Interviewer: Which surface of the target does this binder cover?

Designer: A mostly helical patch, with adjoining loops, on the folate-pathway enzyme 2-amino-4-hydroxy-6-hydroxymethyldihydropteridine pyrophosphokinase. The binder is a nanobody. Every structure and change in binding here is a prediction, not a measurement.

Interviewer: The target sequence is: MTLAYVALGSNLEQPQQQVRAALAALGHLDGATLLRHSSLYRTAPVGYADQPDFINAVALLDTELPPLRLLDALLALEQRFGRQRSFRNAPRVLDLDLLYYDGVFLEEPRLILPHPRMRERAFVMVPLAEIAAGATLPGVGDIAALAADLAGSGVARLDDESNPNKQEQA

The starting nanobody is: QVQLQESGGGLVQAGGSLRLSCAASGSIFNSYFLGWYRQAPGKQRELVAVIFDEYTNYADSVKGRFTISRDNAKNTVYLQMDSLRPEDTAVYYCNADSVKNPDDDYWGQGTQVTVSS

Backbone model:
Amino acid sequence: MTLAYVALGSNLEQPQQQVRAALAALGHLDGATLLRHSSLYRTAPVGYADQPDFINAVALLDTELPPLRLLDALLALEQRFGRQRSFRNAPRVLDLDLLYYDGVFLEEPRLILPHPRMRERAFVMVPLAEIAAGATLPGVGDIAALAADLAGSGVARLDDESNPNKQEQA
Amino acid sequence: QVQLQESGGGLVQAGGSLRLSCAASGSIFNSYFLGWYRQAPGKQRELVAVIFDEYTNYADSVKGRFTISRDNAKNTVYLQMDSLRPEDTAVYYCNADSVKNPDDDYWGQGTQVTVSS
């Protein structure tokens, strides 16, 4: 069993409902257990002022699936959320990204681990820090410090997701 | 094994309403996408509505007129059909599609809905 972090994002139709349902679905994957997830965060889209805000979250899984099989399971789940739009090339309404897989550095055409852009993305690092603030992840760095450097980048935790037992956003 | 049984179909005038029910023999709501499909004579089966947790989605042809819902205590999924049109005439099938095992895909026997003009 190995720890893995997954990023979730949606900005179409009912994005909060989609992210919450995706978190629930991650808890039912064969070969994986959902250990924790962040609150939902709202993020303004970069470079396109007329697009809706994104809803983002990060989840921690305990998995027996190898990285490429976990990727396949995540991609299959994305397709399940998208295929109900009744046409083959409909835009995706849910994005699931494998960020980190403990003990694995991978450079494959389909998957690079740790995710090569995660350190630069506030919509990943801020939610990740909520559930992993004490961690230094090999190949990524000190999560709390990285998230603090990205604070003020237009990522806001949704108030209805606040929990007294959860760590406050830095 | 999961068994699904639809009920609530029938004959209704255009503009009328029906509520379909699908009772399941096992606990399926936490790990299955639950849905309604329909098939008119000579046409392919098409998705009508789907529910998983808080997520719902509808075929464009039924948005605003049909509502999917569930009652976990009764292990039942519903389709409320309002403002019915003759083109909604079809056999309606309940479906349970497993998140855990993609080969665990269950279908009911179907219930006929006929909308007269």

How do they meet?

Designer: Numbering each chain sequentially, without an antibody scheme, the binder's CDR2 loop lies along the target helix running from Gln17 to His28. CDR1 and CDR3 reach His28 and a second helix bearing Leu77 and Arg80. Each mutant is compared with the baseline, the best design so far.

Interviewer: How would V50F with F52W change the binder's engagement with the target?

Designer: It's predicted to weaken engagement greatly. In CDR2, Val50 rests against the target's Gln84, and Phe52 covers its Ala21, Ala24 and Ala25. The mutant has no reliable pose. Both substitutions add bulk, so crowding is plausible, but I can't single out either.

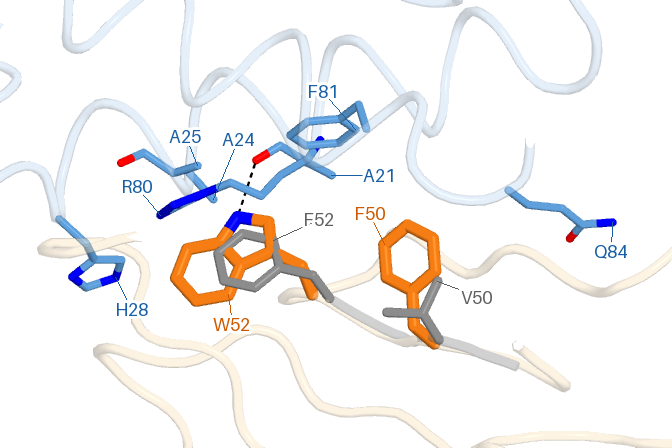
F52W and V50F near the target's Ala21, Ala24, Ala25 and Gln84, with old side chains gray, new ones orange and target residues blue. Here and below, any dashes link polar atoms that lie close in one sampled model; the discussion ignores those that don't recur across predictions.

Interviewer: Can you tell me whether N30Y, S31H and V50H together damage the interface?

Designer: Yes, predicted binding suffers badly. In CDR1, Asn30 makes a backbone hydrogen bond to the target's His28, and Ser31 touches that histidine too. Rings at both positions and at 50 may need more room than is available, though without a trustworthy pose that's only an inference.

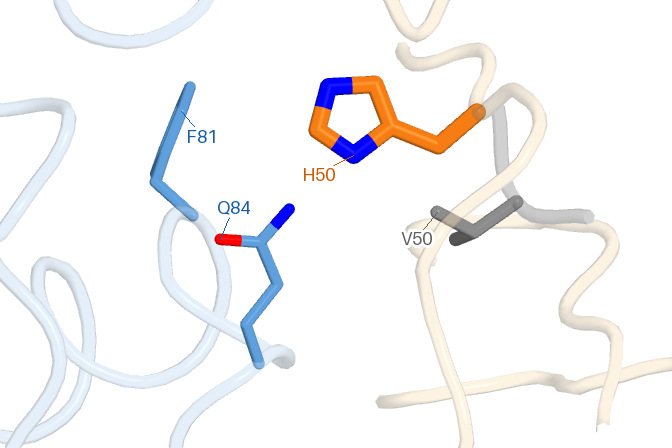
V50H with the target's Phe81 and Gln84.

Interviewer: Is the mutant with V50I, Y55H and V99I worth pursuing?

Designer: No, it's predicted to bind far worse, and its placement is uncertain. The isoleucines slightly enlarge valines that touch the target's Gln84 and His28. Tyr55 in CDR2 lies against the target's Gln18 and Phe81 and hydrogen-bonds to the Phe81 backbone. A shorter histidine might not reach, but the three effects can't be separated.

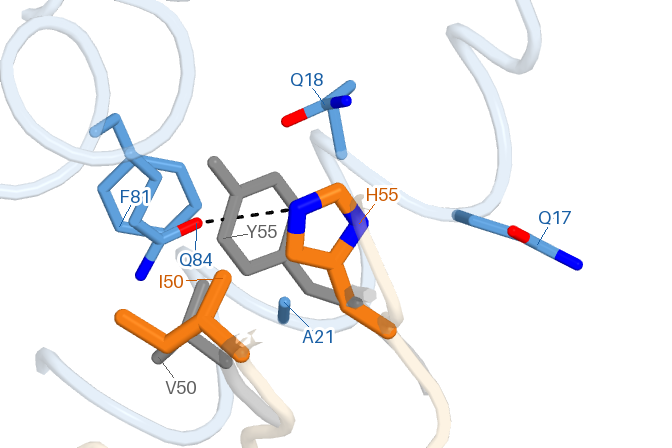
Y55H and V50I near the target's Gln18, Phe81 and Gln84.

Interviewer: N30T: keep or toss?

Designer: Either, as computed binding is about the same, so the baseline stands. Thr30 only grazes the target's His28, without the backbone hydrogen bond. The binder's Leu47 and Tyr55 gain contact with the target's Arg85 and Ala21 respectively, while its Glu54 leaves Gln17. That hydrogen bond seems dispensable, or else compensated.

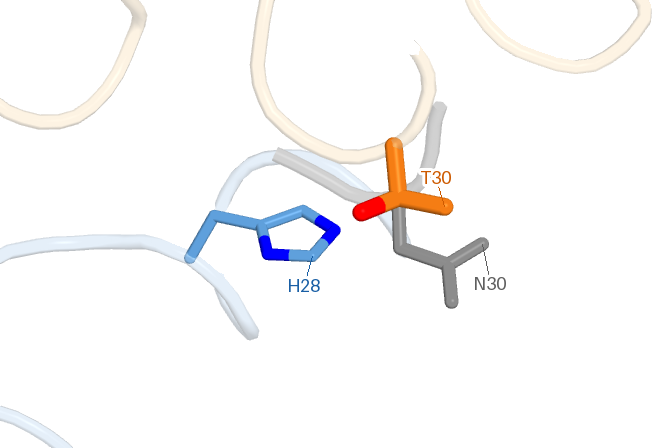
N30T beside the target's His28.

Interviewer: Does S98R improve binding?

Designer: No, it makes predicted binding much worse. Ser98 in CDR3 makes a backbone hydrogen bond to the target's Arg80, and the mutant finds no dependable pose. Arginine keeps that backbone, so its bulk may disturb the loop, or its charge may be unwelcome near Arg80.

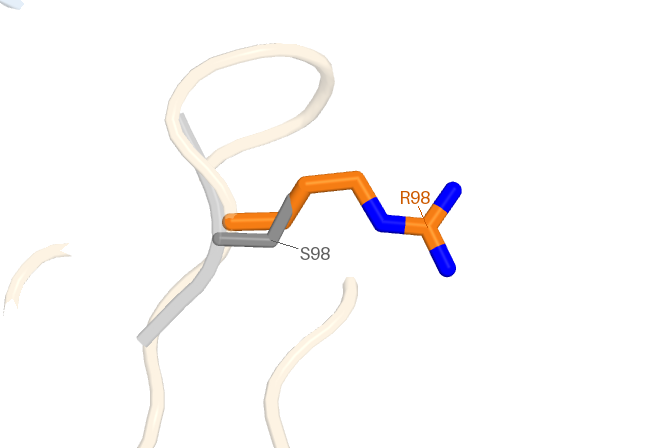
S98R, with no target residue close enough to be drawn.

Interviewer: How should F33E, D53L and K100D together rank against the baseline?

Designer: Far below it in the prediction, with no credible pose. Phe33 in CDR1 nestles against the target's Leu77, Arg80 and Phe81, Asp53 in CDR2 touches its Ala21 and Ala24, and Lys100 in CDR3 meets its Asp30. Putting a charge on a largely hydrophobic patch could hurt, as could facing one aspartate with another. The leucine's part is unknown.

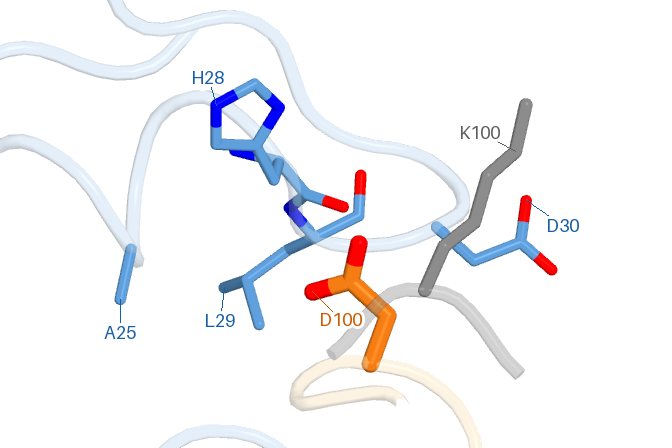
K100D, laid onto the earlier design's pose, near the target's His28 and Asp30.

Interviewer: What do Y55N, N57T and V99W do to engagement?

Designer: They weaken it sharply in the model, leaving the pose unresolved. The mutant gives up the Tyr55 ring against the target's Gln18 and Phe81, changes the CDR2 asparagine that hydrogen-bonds to the Gln84 backbone, and enlarges the CDR3 valine beside His28. Any of these could contribute.

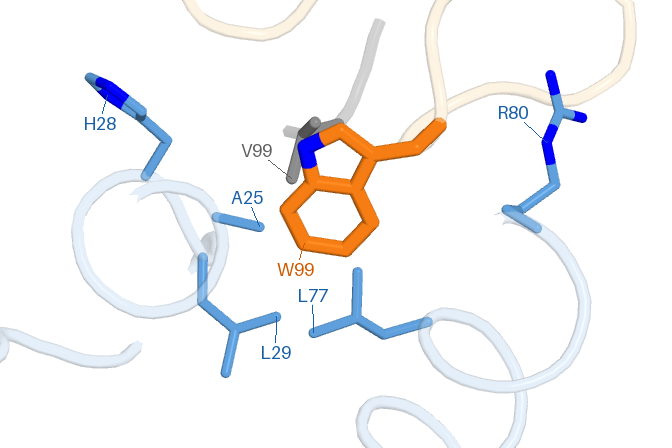
V99W among the target's Ala25, His28, Leu77 and Arg80.

Interviewer: Do F52Y and K100R damage the interface?

Designer: No, they're predicted to benefit binding, and this becomes the baseline. Tyr52 covers the same target alanines as phenylalanine did. Arg100 keeps the contact with the target's Asp30 and adds a salt bridge, which suits its broad, positively charged tip. The binder's Ser31 slips off His28. The bridge is a tempting explanation, but the tyrosine may share the credit.

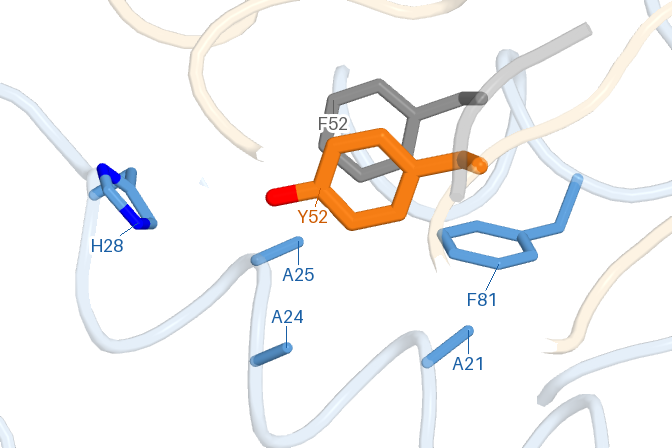
F52Y by the target's Ala21, Ala24 and Ala25.

Interviewer: Is F33G with P102G worth pursuing?

Designer: No, computed binding is far worse, and no convincing pose emerges. One glycine removes the ring against the target's Leu77, Arg80 and Phe81. The other replaces a CDR3 proline touching Arg80. Lost packing and looser loops are both plausible causes.

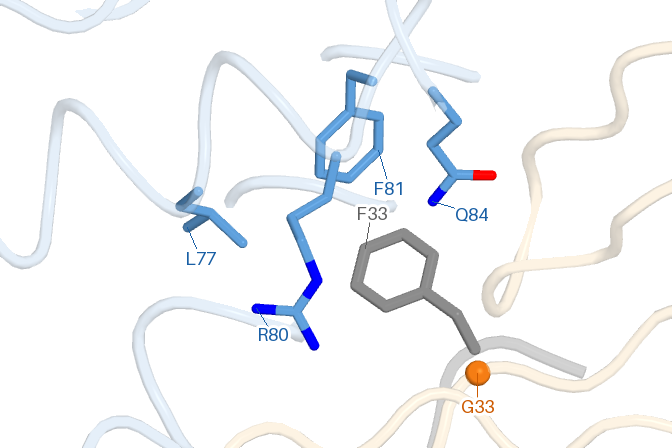
F33G, laid onto the earlier design's pose, with the target's Leu77, Arg80 and Phe81.

Interviewer: Keep or toss V50Q?

Designer: Keep; predicted binding improves, making this the baseline. Val50 has no consistent target contact by now, whereas Gln50 hydrogen-bonds to the backbone of the target's Arg80. The binder's Tyr37 also gains a hydrogen bond to the target's Arg83, and Asp97 a salt bridge with it. A slender side chain ending in an amide seems to reach a polar partner that valine can't use.

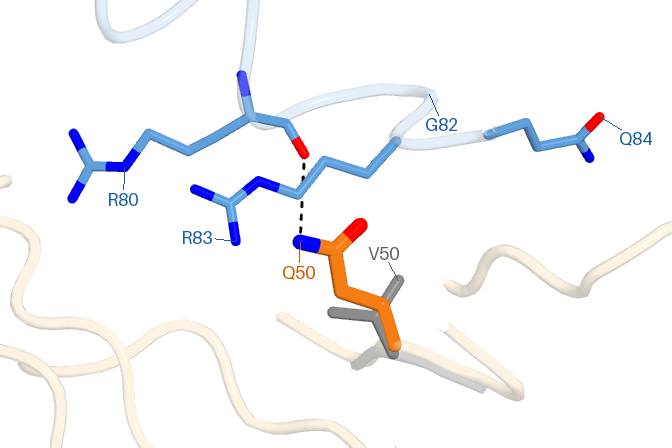
V50Q with the target's Arg80, Arg83 and Gln84.

Interviewer: Do N30S and S31T improve binding?

Designer: No, they're roughly neutral in the prediction, so neither is carried forward. Ser30 preserves asparagine's packing and backbone hydrogen bond with the target's His28, and Thr31 settles against that ring where serine only brushed it. Perhaps offsetting this, the binder's Tyr37 loses its bond to Arg83, and Arg100 its packing against the target's Asp30.

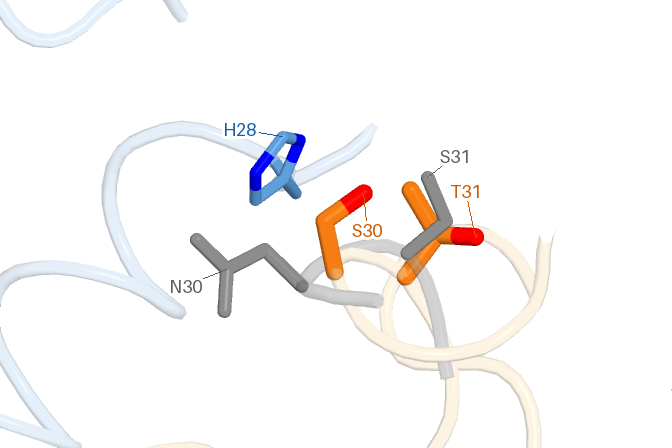
N30S and S31T beside the target's His28.

Interviewer: Where does Y52W with Y55L rank?

Designer: Far below the baseline in predicted binding, without a reliable pose. Tryptophan may be too large for the place Tyr52 occupies over the target's alanines. Leucine lacks Tyr55's ring, which meets the target's Gln18 and Phe81, and its hydrogen bond, now to the Gly82 backbone. Either could be responsible.

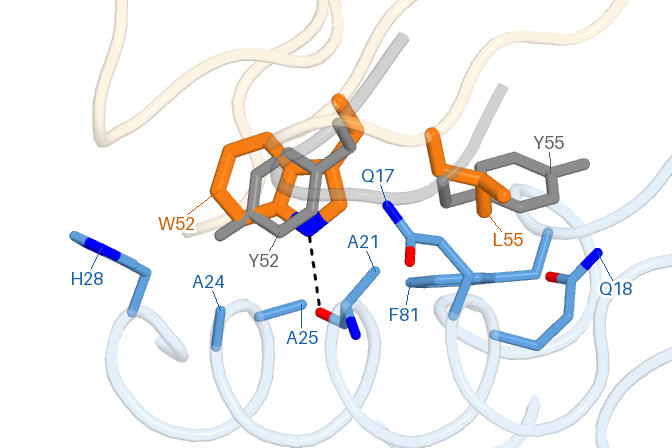
Y52W and Y55L near the target's Gln18, Ala21, Ala24, Ala25 and Phe81.

Interviewer: How would V99W alone change engagement?

Designer: It weakens modelled engagement. Val99 sits against the target's Ala25 and His28. Tryptophan keeps Ala25, leaves His28 and reaches Leu29, Ala76, Leu77 and Arg80, but the binder's Gln50 and Ser98 both lose their hydrogen bonds to Arg80. I infer that the large ring buys its wider contact by displacing useful polar ones.

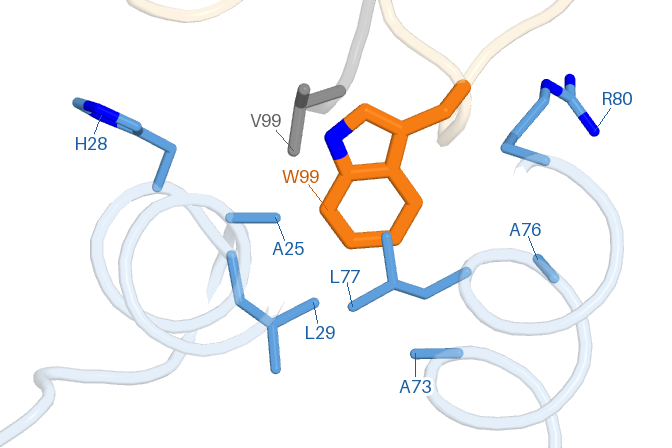
V99W with the target's Ala25, His28, Leu29, Ala76, Leu77 and Arg80.

Interviewer: Does N57R damage the interface?

Designer: Yes, binding is expected to suffer. Asn57 hydrogen-bonds to the target's Gln84. Arginine lies against Gln84 and bonds to the Phe81 and Gly82 backbone, but the pose shifts. The binder's Tyr55 gains contacts with Gln17 and Gln18, and Thr56 with Gln14, while the hydrogen bonds from Tyr37 to Arg83, Gln50 to Arg80 and Tyr55 to Gly82 disappear. The new arrangement apparently doesn't repay those losses.

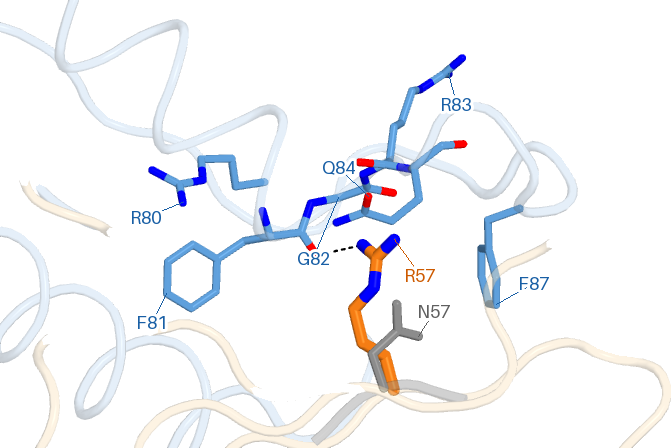
N57R by the target's Phe81, Gly82 and Gln84.

Interviewer: Is the mutant with S31T, E54V and T56R worth pursuing?

Designer: Yes, it's predicted to bind better, and it becomes the baseline. In CDR2, Val54 gives up glutamate's salt bridge with the target's Arg20, stays against Gln17 and reaches Lys166. Thr31 skims His28 as serine did. Thr56 grazed the target's Gln14, while Arg56 has no steady partner, and the binder's Tyr37 loses its bond to Arg83. These contacts don't explain the gain.

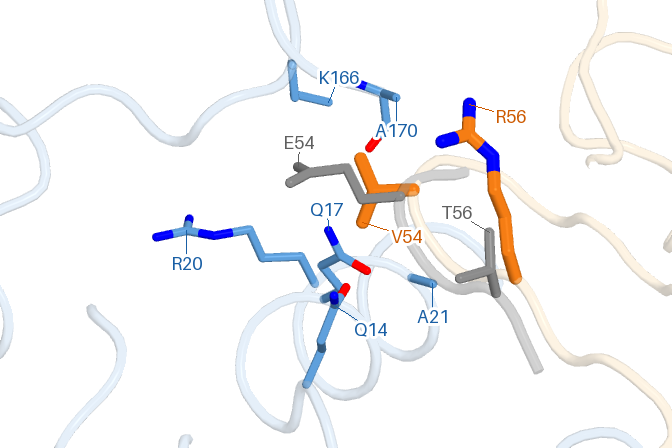
E54V and T56R near the target's Gln14, Gln17, Arg20 and Lys166.

Interviewer: Which design is best overall?

Designer: That one, carrying S31T, V50Q, F52Y, E54V, T56R and K100R. It's predicted to bind far better than the start, with moderate confidence in the modelled interface. Its sequence is: QVQLQESGGGLVQAGGSLRLSCAASGSIFNTYFLGWYRQAPGKQRELVAQIYDVYRNYADSVKGRFTISRDNAKNTVYLQMDSLRPEDTAVYYCNADSVRNPDDDYWGQGTQVTVSS

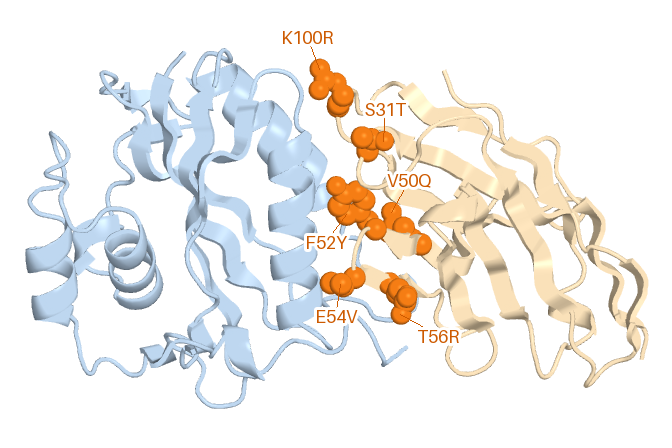
The whole final complex, with the target pale blue, the binder pale orange and side chains that differ from the start as orange spheres.

Interviewer: What does this target want from a binder?

Designer: The predictions favor aromatic rings on its helical face: Phe33 against the target's Leu77, Arg80 and Phe81, Tyr52 over its alanines, now also hydrogen-bonding to the Ala25 backbone, and Tyr55 against Gln18 and Phe81. The evidence for each comes only from combined substitutions.

They also favor polar partners for the target's Arg80, namely the binder's Gln50, Asp97 and Ser98 backbone, and an arginine at 100 facing the target's Asp30. Binder positions 30 and 31 tolerate small polar residues, and 54 needn't be acidic.

Avoid arginine at binder positions 57 and 98 and tryptophan at 99, each of which lowers predicted binding alone, and be wary of rings at 50 or tryptophan at 52. Compact residues that preserve the hydrogen bonds around the target's Arg80 look preferable to larger ones that merely touch more surface.